The target was a Roadblock/LAMTOR2 domain-containing protein from Euryarchaeota.

Target sequence: MIIEKVLHKLKEENDGVLGSSVIEKGGFMVAMDAPPELNIEKSSVMAAEVFNRLVRNVESTKVGAIDYIMMEGSKGDMLVVDVGNVYLFVRTKKNATIAKIMEDAKEIGKKIEALI

Starting nanobody, numbered sequentially rather than by an antibody scheme: QVQLVESGGGLVQAGDSLRLSCAASGRTRRPYYMAWFRQAPGKEREFVAAISRIAGSTYYADSVRGRFTISKDNAKNTVNLRMNSLKSEDTAIYYCAAGDVYRYFDGEIEFRVDYWGQGTQVTVSS

The predicted pose of the binder on its target:
Amino acid sequence: MIIEKVLHKLKEENDGVLGSSVIEKGGFMVAMDAPPELNIEKSSVMAAEVFNRLVRNVESTKVGAIDYIMMEGSKGDMLVVDVGNVYLFVRTKKNATIAKIMEDAKEIGKKIEALI
Amino acid sequence: QVQLVESGGGLVQAGDSLRLSCAASGRTRRPYYMAWFRQAPGKEREFVAAISRIAGSTYYADSVRGRFTISKDNAKNTVNLRMNSLKSEDTAIYYCAAGDVYRYFDGEIEFRVDYWGQGTQVTVSS
């Protein structure tokens, strides 16, 4: 409930945000704010899996901690942010103002981490 | 180093109920998922139930779904397994486990156990 209100602010303050969710790194949904047709749970589980595989695969490269992944699609983008104990997942329209969305997502991520 | 101590096992009759508890103590590098596994005589250790860390979502092996309930008490740092409608096939050593759980989008669940308890015997007589 409270986490969903924090997620909703991201959408209210950014026209390009279609929906967002918080998911445990193990792939278990915590909260979401998205229309039902977006099917955000499946996307969130996929996004967590991708992030986890990336983290495991890049440890030997010594690039350090991975803060986020952005996936640019032909119909829109997906952003996955490591906020500590969970991932914050964001779905956006194509050509959304990604830089602002990223800044807002990081700020919201700090709030979410404090709540859980 | 985490220590897991199971309790609540015993000898019961088919149809009975039993409640297992697992107390976790010690320090971890990071939070862990908690789960129950079991090992029947002559068989490999198998997954029974798991519970997510934050959302409290529960997952069960098909053989126990609808009969067993996993729950946790964060204040006591315990995880519990309530076992109803017990069958002789449920006879096993039950292990508390702590580690990482990964749910994949294709439906597969991967368990990486870092710490095992010593186990508690459950014997179901007919």

Every structure and binding outcome here came from computation, not from measurement.

The first candidate carried P31D in the binder's CDR1, where the proline only grazed target Asn85. Predicted binding was essentially unchanged, and the starting design remained the incumbent. Asp31 found no lasting partner, suggesting that this position contributed little.

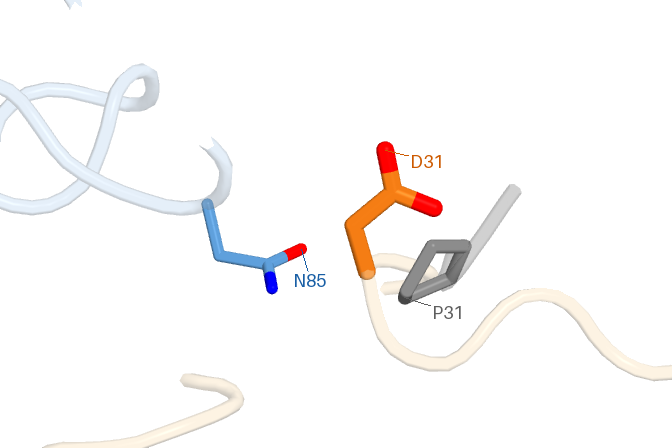
P31D near target Asn85, with the old side chain gray, the new one orange and target residues blue. Here and below, any dashes link polar atoms that lie close in one sampled model; the discussion ignores those that don't recur across predictions.

R103L and Y104N came together in CDR3. Arg103 had formed a backbone hydrogen bond with target Gly26, lain against Gly27 and Phe28, and paired with Glu41, while Tyr104 rested on target Glu49. The candidate was predicted to bind far more weakly and could not be docked reliably. Losing a salt bridge and an aromatic surface together may have unseated the loop, though neither mutation could be blamed separately.

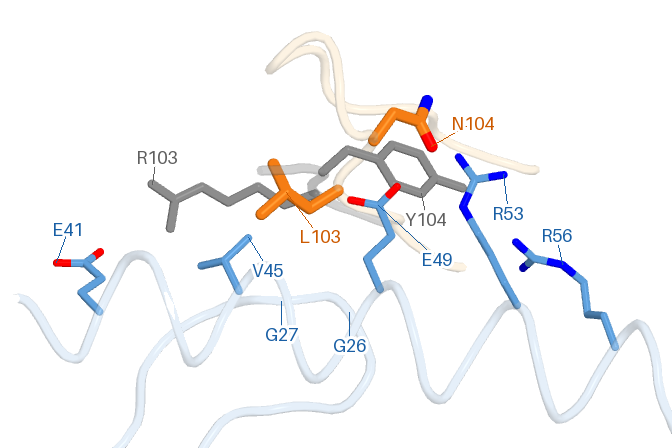
R103L and Y104N, overlaid on the earlier pose, with target Gly26, Glu41 and Glu49.

Y32I replaced a CDR1 tyrosine that had no persistent contact with the target. This candidate was predicted to bind more tightly and became the incumbent. Ile32 nestled against target Glu24 and Asn85, and the whole binder shifted. Its Tyr33 left target Gly26 and Phe28 to lie against Glu24, its Ser57 replaced Ser52 on target Phe28, and its Arg53 hydrogen-bonded to the backbone of target Ile116. The compact, branched side chain probably allowed a better seating than the ring had.

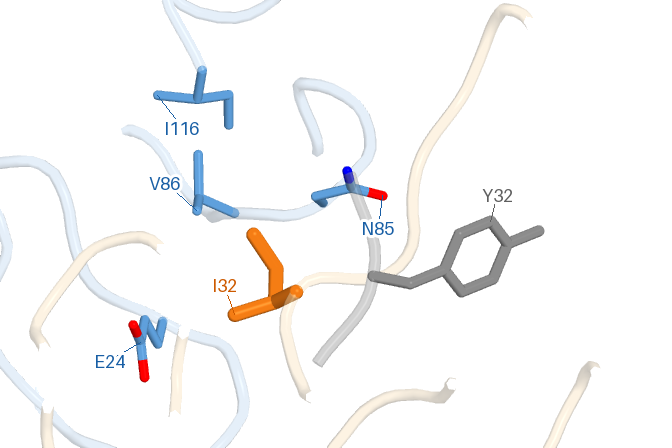
Y32I, with the old binder overlaid on the new pose, beside target Glu24 and Asn85.

E108Q neutralized a CDR3 glutamate that formed a salt bridge with target Arg56. The model predicted weaker binding. Gln108 made no stable contact despite its similar size, so the charge was probably what mattered.

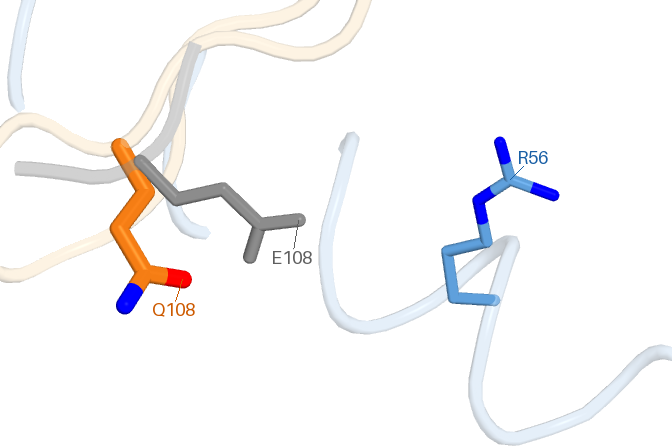
E108Q beside target Arg56.

Y102E altered a CDR3 tyrosine lying against target Lys25 and Asn52. The candidate was predicted to bind much more weakly, and no dependable complex emerged. Glutamate may have offered too little packing surface, and the neighboring lysine evidently did not compensate.

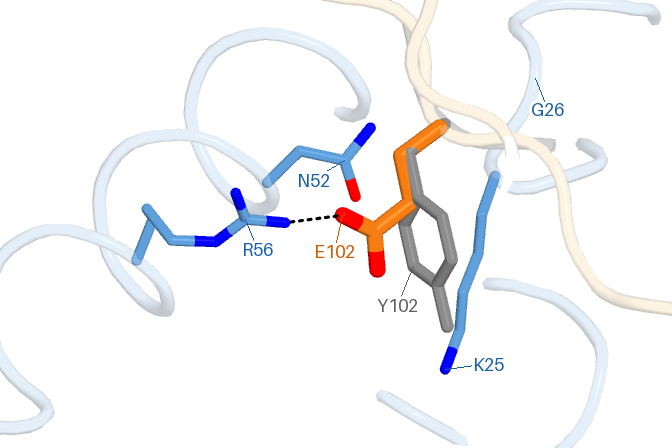
Y102E among target Lys25, Gly26, Asn52 and Arg56.

Y59R in CDR2 was combined with V101N in CDR3. Tyr59 had leaned on target Phe28, and Val101 had touched target Gly26 and hydrogen-bonded to it, backbone to backbone. Predicted binding fell sharply, leaving no trustworthy model of the contacts. Polar groups may have been unwelcome at these packing sites, but their separate effects were unknown.

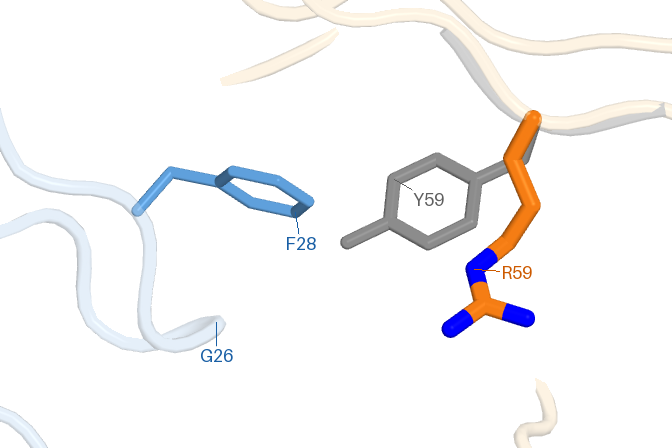
Y59R, overlaid on the earlier pose, near target Gly26 and Phe28.

E110I changed another CDR3 glutamate paired with target Arg56. This candidate was expected to bind more weakly. Ile110 only brushed the arginine, and new contacts from the binder's Tyr59 and Arg103 to target Gly26 and Gly27 apparently could not replace the salt bridge.

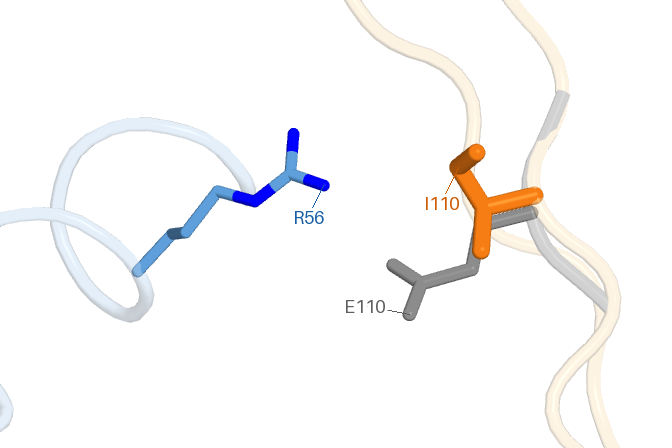
E110I beside target Arg56.

Y59F removed the hydroxyl from the binder ring resting on target Phe28. It was predicted to bind about as well as the incumbent, which stayed. Phe59 kept the contact, and binder Phe105 gained one with target Arg53. The hydroxyl seemed dispensable.

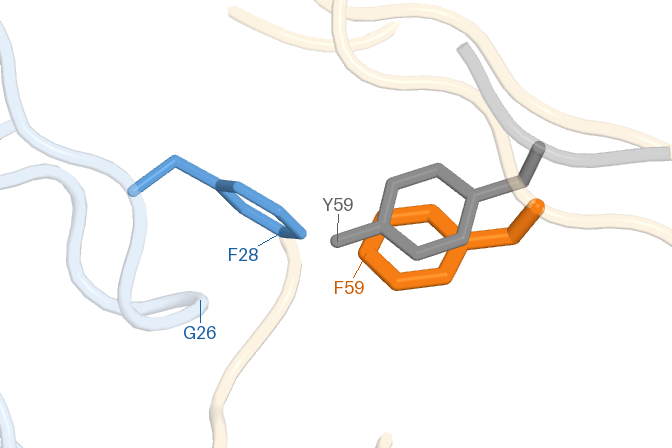
Y59F near target Gly26 and Phe28.

Y104F and E110A changed the tyrosine spanning the target's helical Asn52, Arg53 and Arg56, and a glutamate bridging to Arg56. The pair was predicted to bind more weakly. Phe104 preserved the packing, whereas Ala110 scarcely reached Arg56. Given E110I, the missing salt bridge was the likelier cause, although the binder's Arg112 also stopped crowding target Arg56 with a like charge.

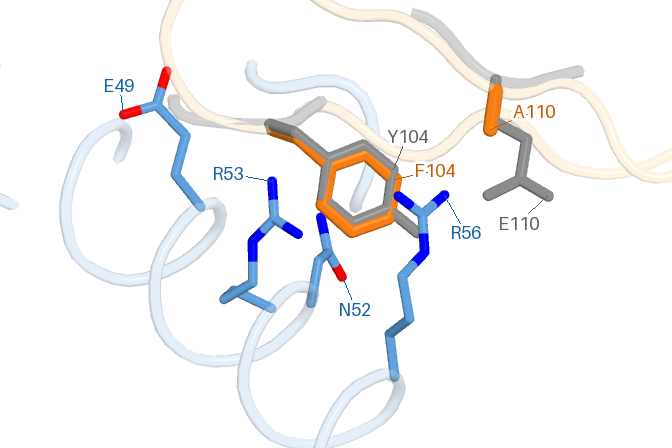
Y104F and E110A with target Glu49, Asn52, Arg53 and Arg56.

Y102R returned to the tyrosine against target Lys25 and Asn52. Predicted binding hardly moved, and the mutation was not kept. Arg102 lay against both residues despite bringing positive charge close to the lysine. Since glutamate had fared so poorly, a side chain large enough to cover this patch may have mattered more than complementing Lys25.

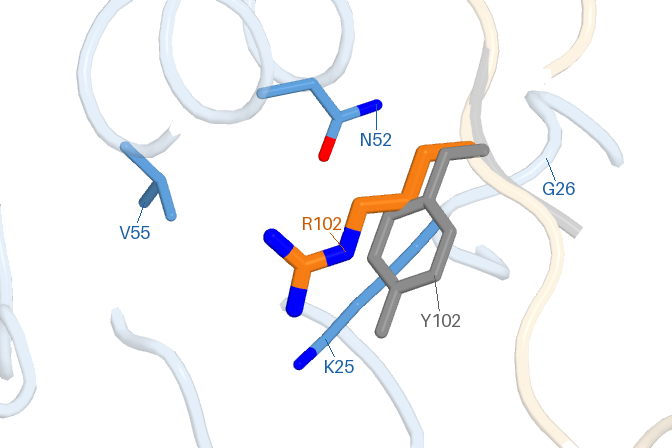
Y102R among target Lys25, Gly26, Asn52 and Val55.

R103Q replaced an arginine that, in the shifted pose, paired with target Glu49, lay along Gly26 and Val45, and used its backbone to hydrogen-bond with Lys25 and Asn52. Weaker binding was predicted. Gln103 retained the backbone bonds but lost Val45 and reduced the salt bridge to a hydrogen bond, while the binder's Arg53 released target Ile116. Both length and charge probably counted.

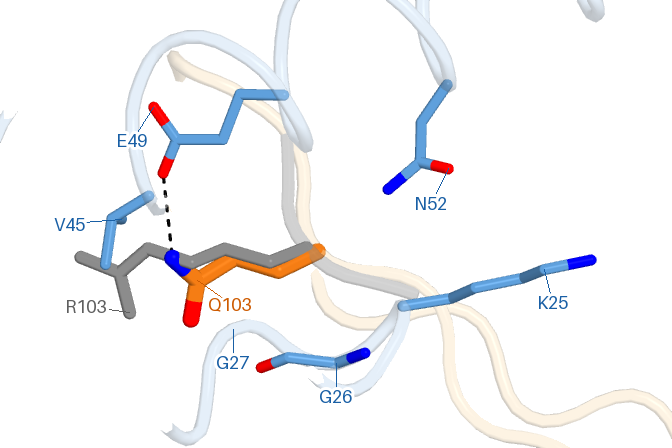
R103Q with target Lys25, Gly26, Val45, Glu49 and Asn52.

Y33P removed a CDR1 tyrosine that both touched and hydrogen-bonded to target Glu24. The candidate was predicted to bind more weakly. Proline held no contact and the binder moved, gaining backbone bonds from CDR2 to Glu24 but losing those to target Gly26 and Ile116. Tyr33 had apparently helped fix the binder's orientation.

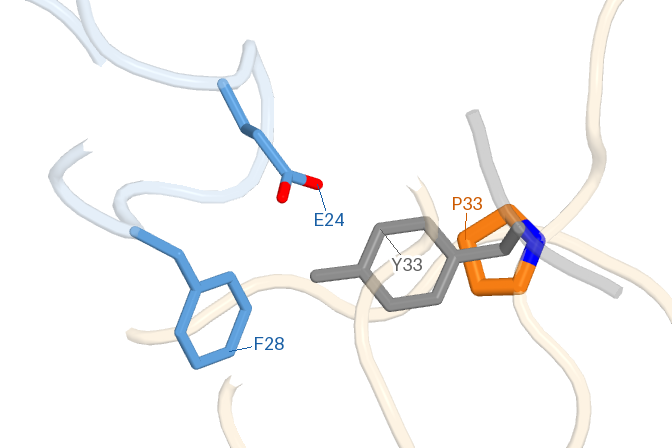
Y33P near target Glu24 and Phe28.

A55T enlarged a CDR2 alanine whose backbone hydrogen-bonded to target Glu24. Predicted to bind far more tightly, this candidate became the incumbent. Thr55 packed against Glu24 and hydrogen-bonded to it through its side chain, and binder Asp100 gained a hydrogen bond to target Asn85. Threonine likely suited the site by supplying a hydroxyl for the carboxylate and a methyl for packing.

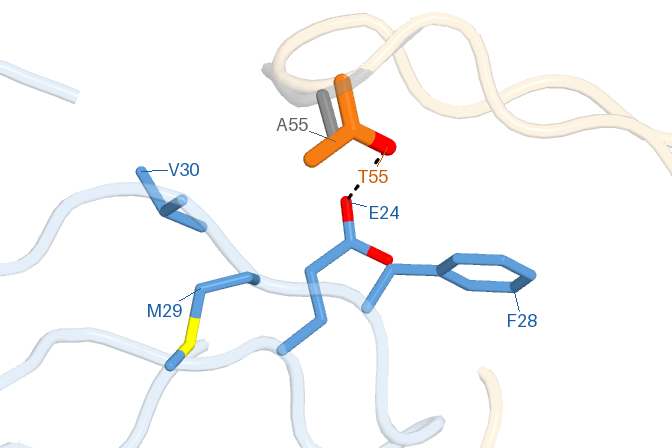
A55T with target Glu24, Phe28, Met29 and Val30.

T55G then stripped away that side chain at target Glu24. The result was predicted to bind far more weakly. Gly55 only skimmed Glu24 and Phe28, and the binder lost Tyr59's packing and Asp100's hydrogen bond. This supported a direct role for threonine, though glycine may also have loosened the loop.

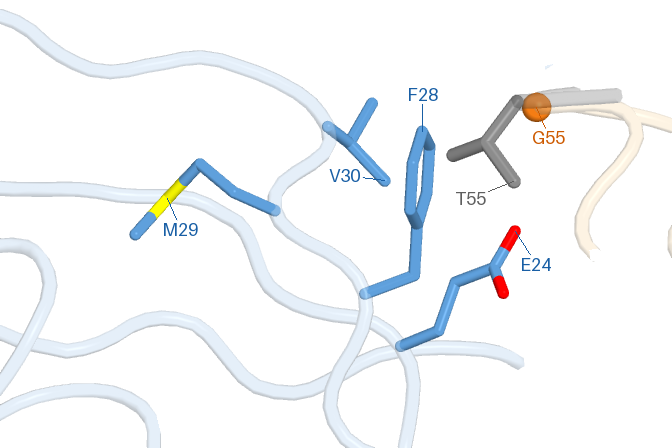
T55G with target Glu24, Phe28, Met29 and Val30.

Y59L and F105G removed binder rings resting on target Phe28 and Arg53, respectively. The candidate was predicted to bind more tightly, and both mutations entered the incumbent. Leu59 and Gly105 made only glancing contact, but the backbone of binder Tyr104 hydrogen-bonded to target Arg53, and binder Arg112 no longer crowded target Arg56. Glycine may have let CDR3 settle against the helix, although neither mutation was tested alone.

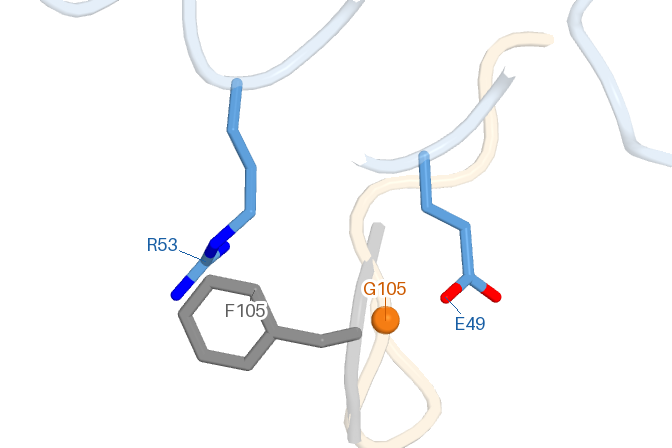
F105G near target Glu49 and Arg53.

I54L and Y104W altered a CDR2 isoleucine on target Val30 and the tyrosine across target Asn52, Arg53 and Arg56. Together they were predicted to bind more weakly. Leu54 additionally reached target Ile112, Leu115 and Ile116, and Trp104 kept the tyrosine's contacts. However, binder Asp100 lost target Asn85, Tyr102 lost target Asn52, and Arg112 again approached target Arg56. These disturbances may have outweighed the added packing.

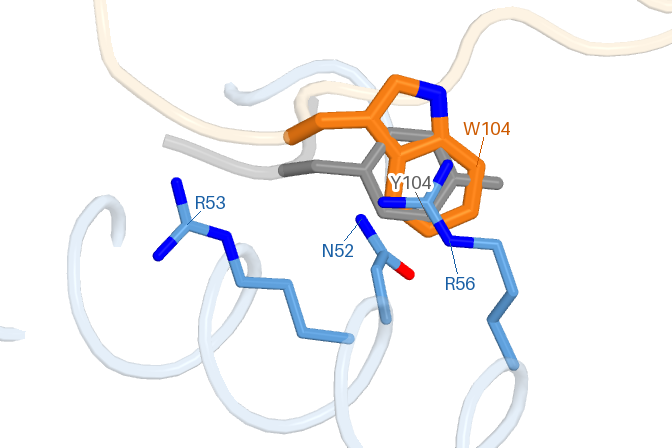
Y104W against target Asn52, Arg53 and Arg56.

D100N neutralized the CDR3 aspartate that hydrogen-bonded to target Asn85. The model predicted tighter binding, making this the incumbent. Asn100 bonded to the backbone of Asn85 instead. An amide can donate a hydrogen bond to a carbonyl and is less costly to bury than a carboxylate, either of which could explain the gain.

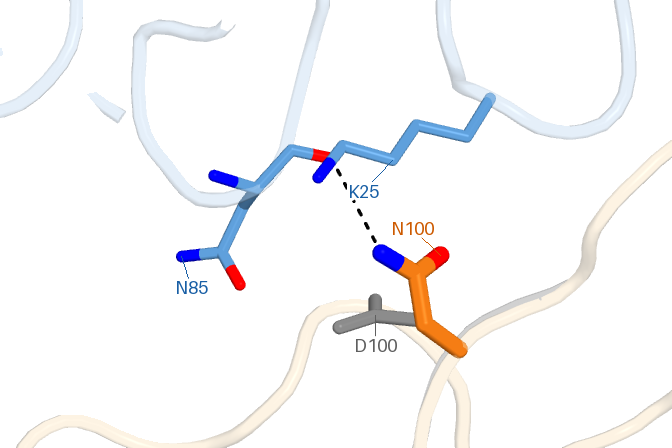
D100N near target Lys25 and Asn85.

I54R replaced the isoleucine lying against target Val30 and Ile116. This candidate was predicted to bind more weakly. Arg54 kept both contacts and added a hydrogen bond to the backbone of target Leu115, so the contacts alone did not explain the decline. Placing a charge on a hydrophobic patch may have been costly.

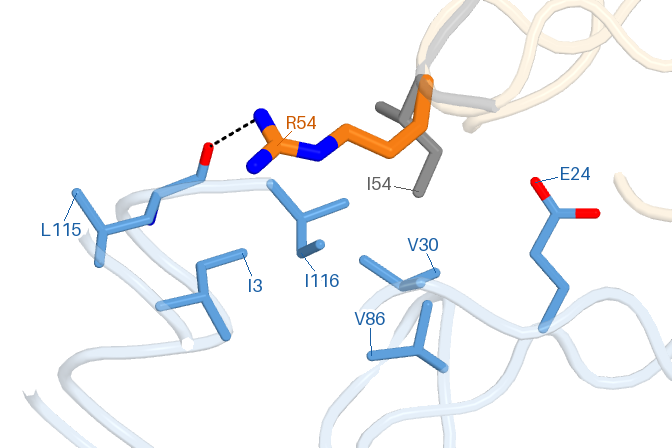
I54R with target Glu24, Val30, Leu115 and Ile116.

The best design carried Y32I, A55T, Y59L, D100N and F105G. Its interface was modelled with confidence, and it was predicted to bind far more tightly than the starting nanobody.

Final sequence: QVQLVESGGGLVQAGDSLRLSCAASGRTRRPIYMAWFRQAPGKEREFVAAISRITGSTLYADSVRGRFTISKDNAKNTVNLRMNSLKSEDTAIYYCAAGNVYRYGDGEIEFRVDYWGQGTQVTVSS

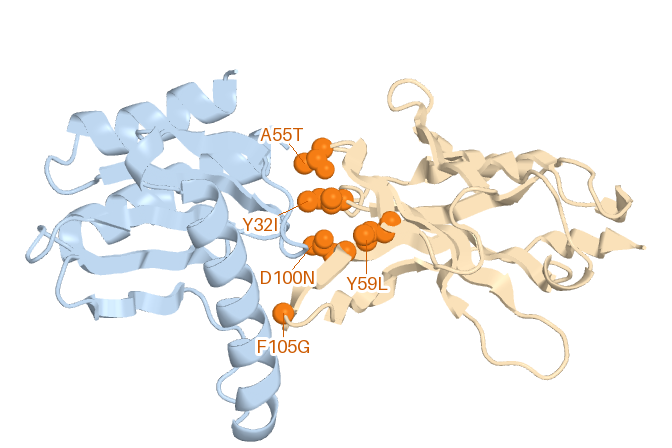
The final complex, with the target pale blue, the binder pale orange and the mutated side chains as orange spheres.

The predictions favored surrounding target Glu24 with hydroxyl groups from binder Tyr33, Ser52 and especially Thr55, with compact Ile32 alongside. They favored isoleucine at binder position 54 on the target's Val30 and Ile116, and a neutral amide at 100 facing target Asn85. In CDR3, the preferred designs held the target's Lys25 and Gly26 through the backbones of Arg103 and Val101, with a large side chain at 102 and an aromatic ring at 104. Along the target helix they favored complementary charges: binder Arg103 for Glu49, and binder Glu108 and Glu110 for Arg56. Rings at 59 and 105 could be given up together. The predictions argued against removing those salt bridges, placing proline at 33, arginine at 54, glycine at 55 or glutamate at 102, and adding bulk merely to collect contacts.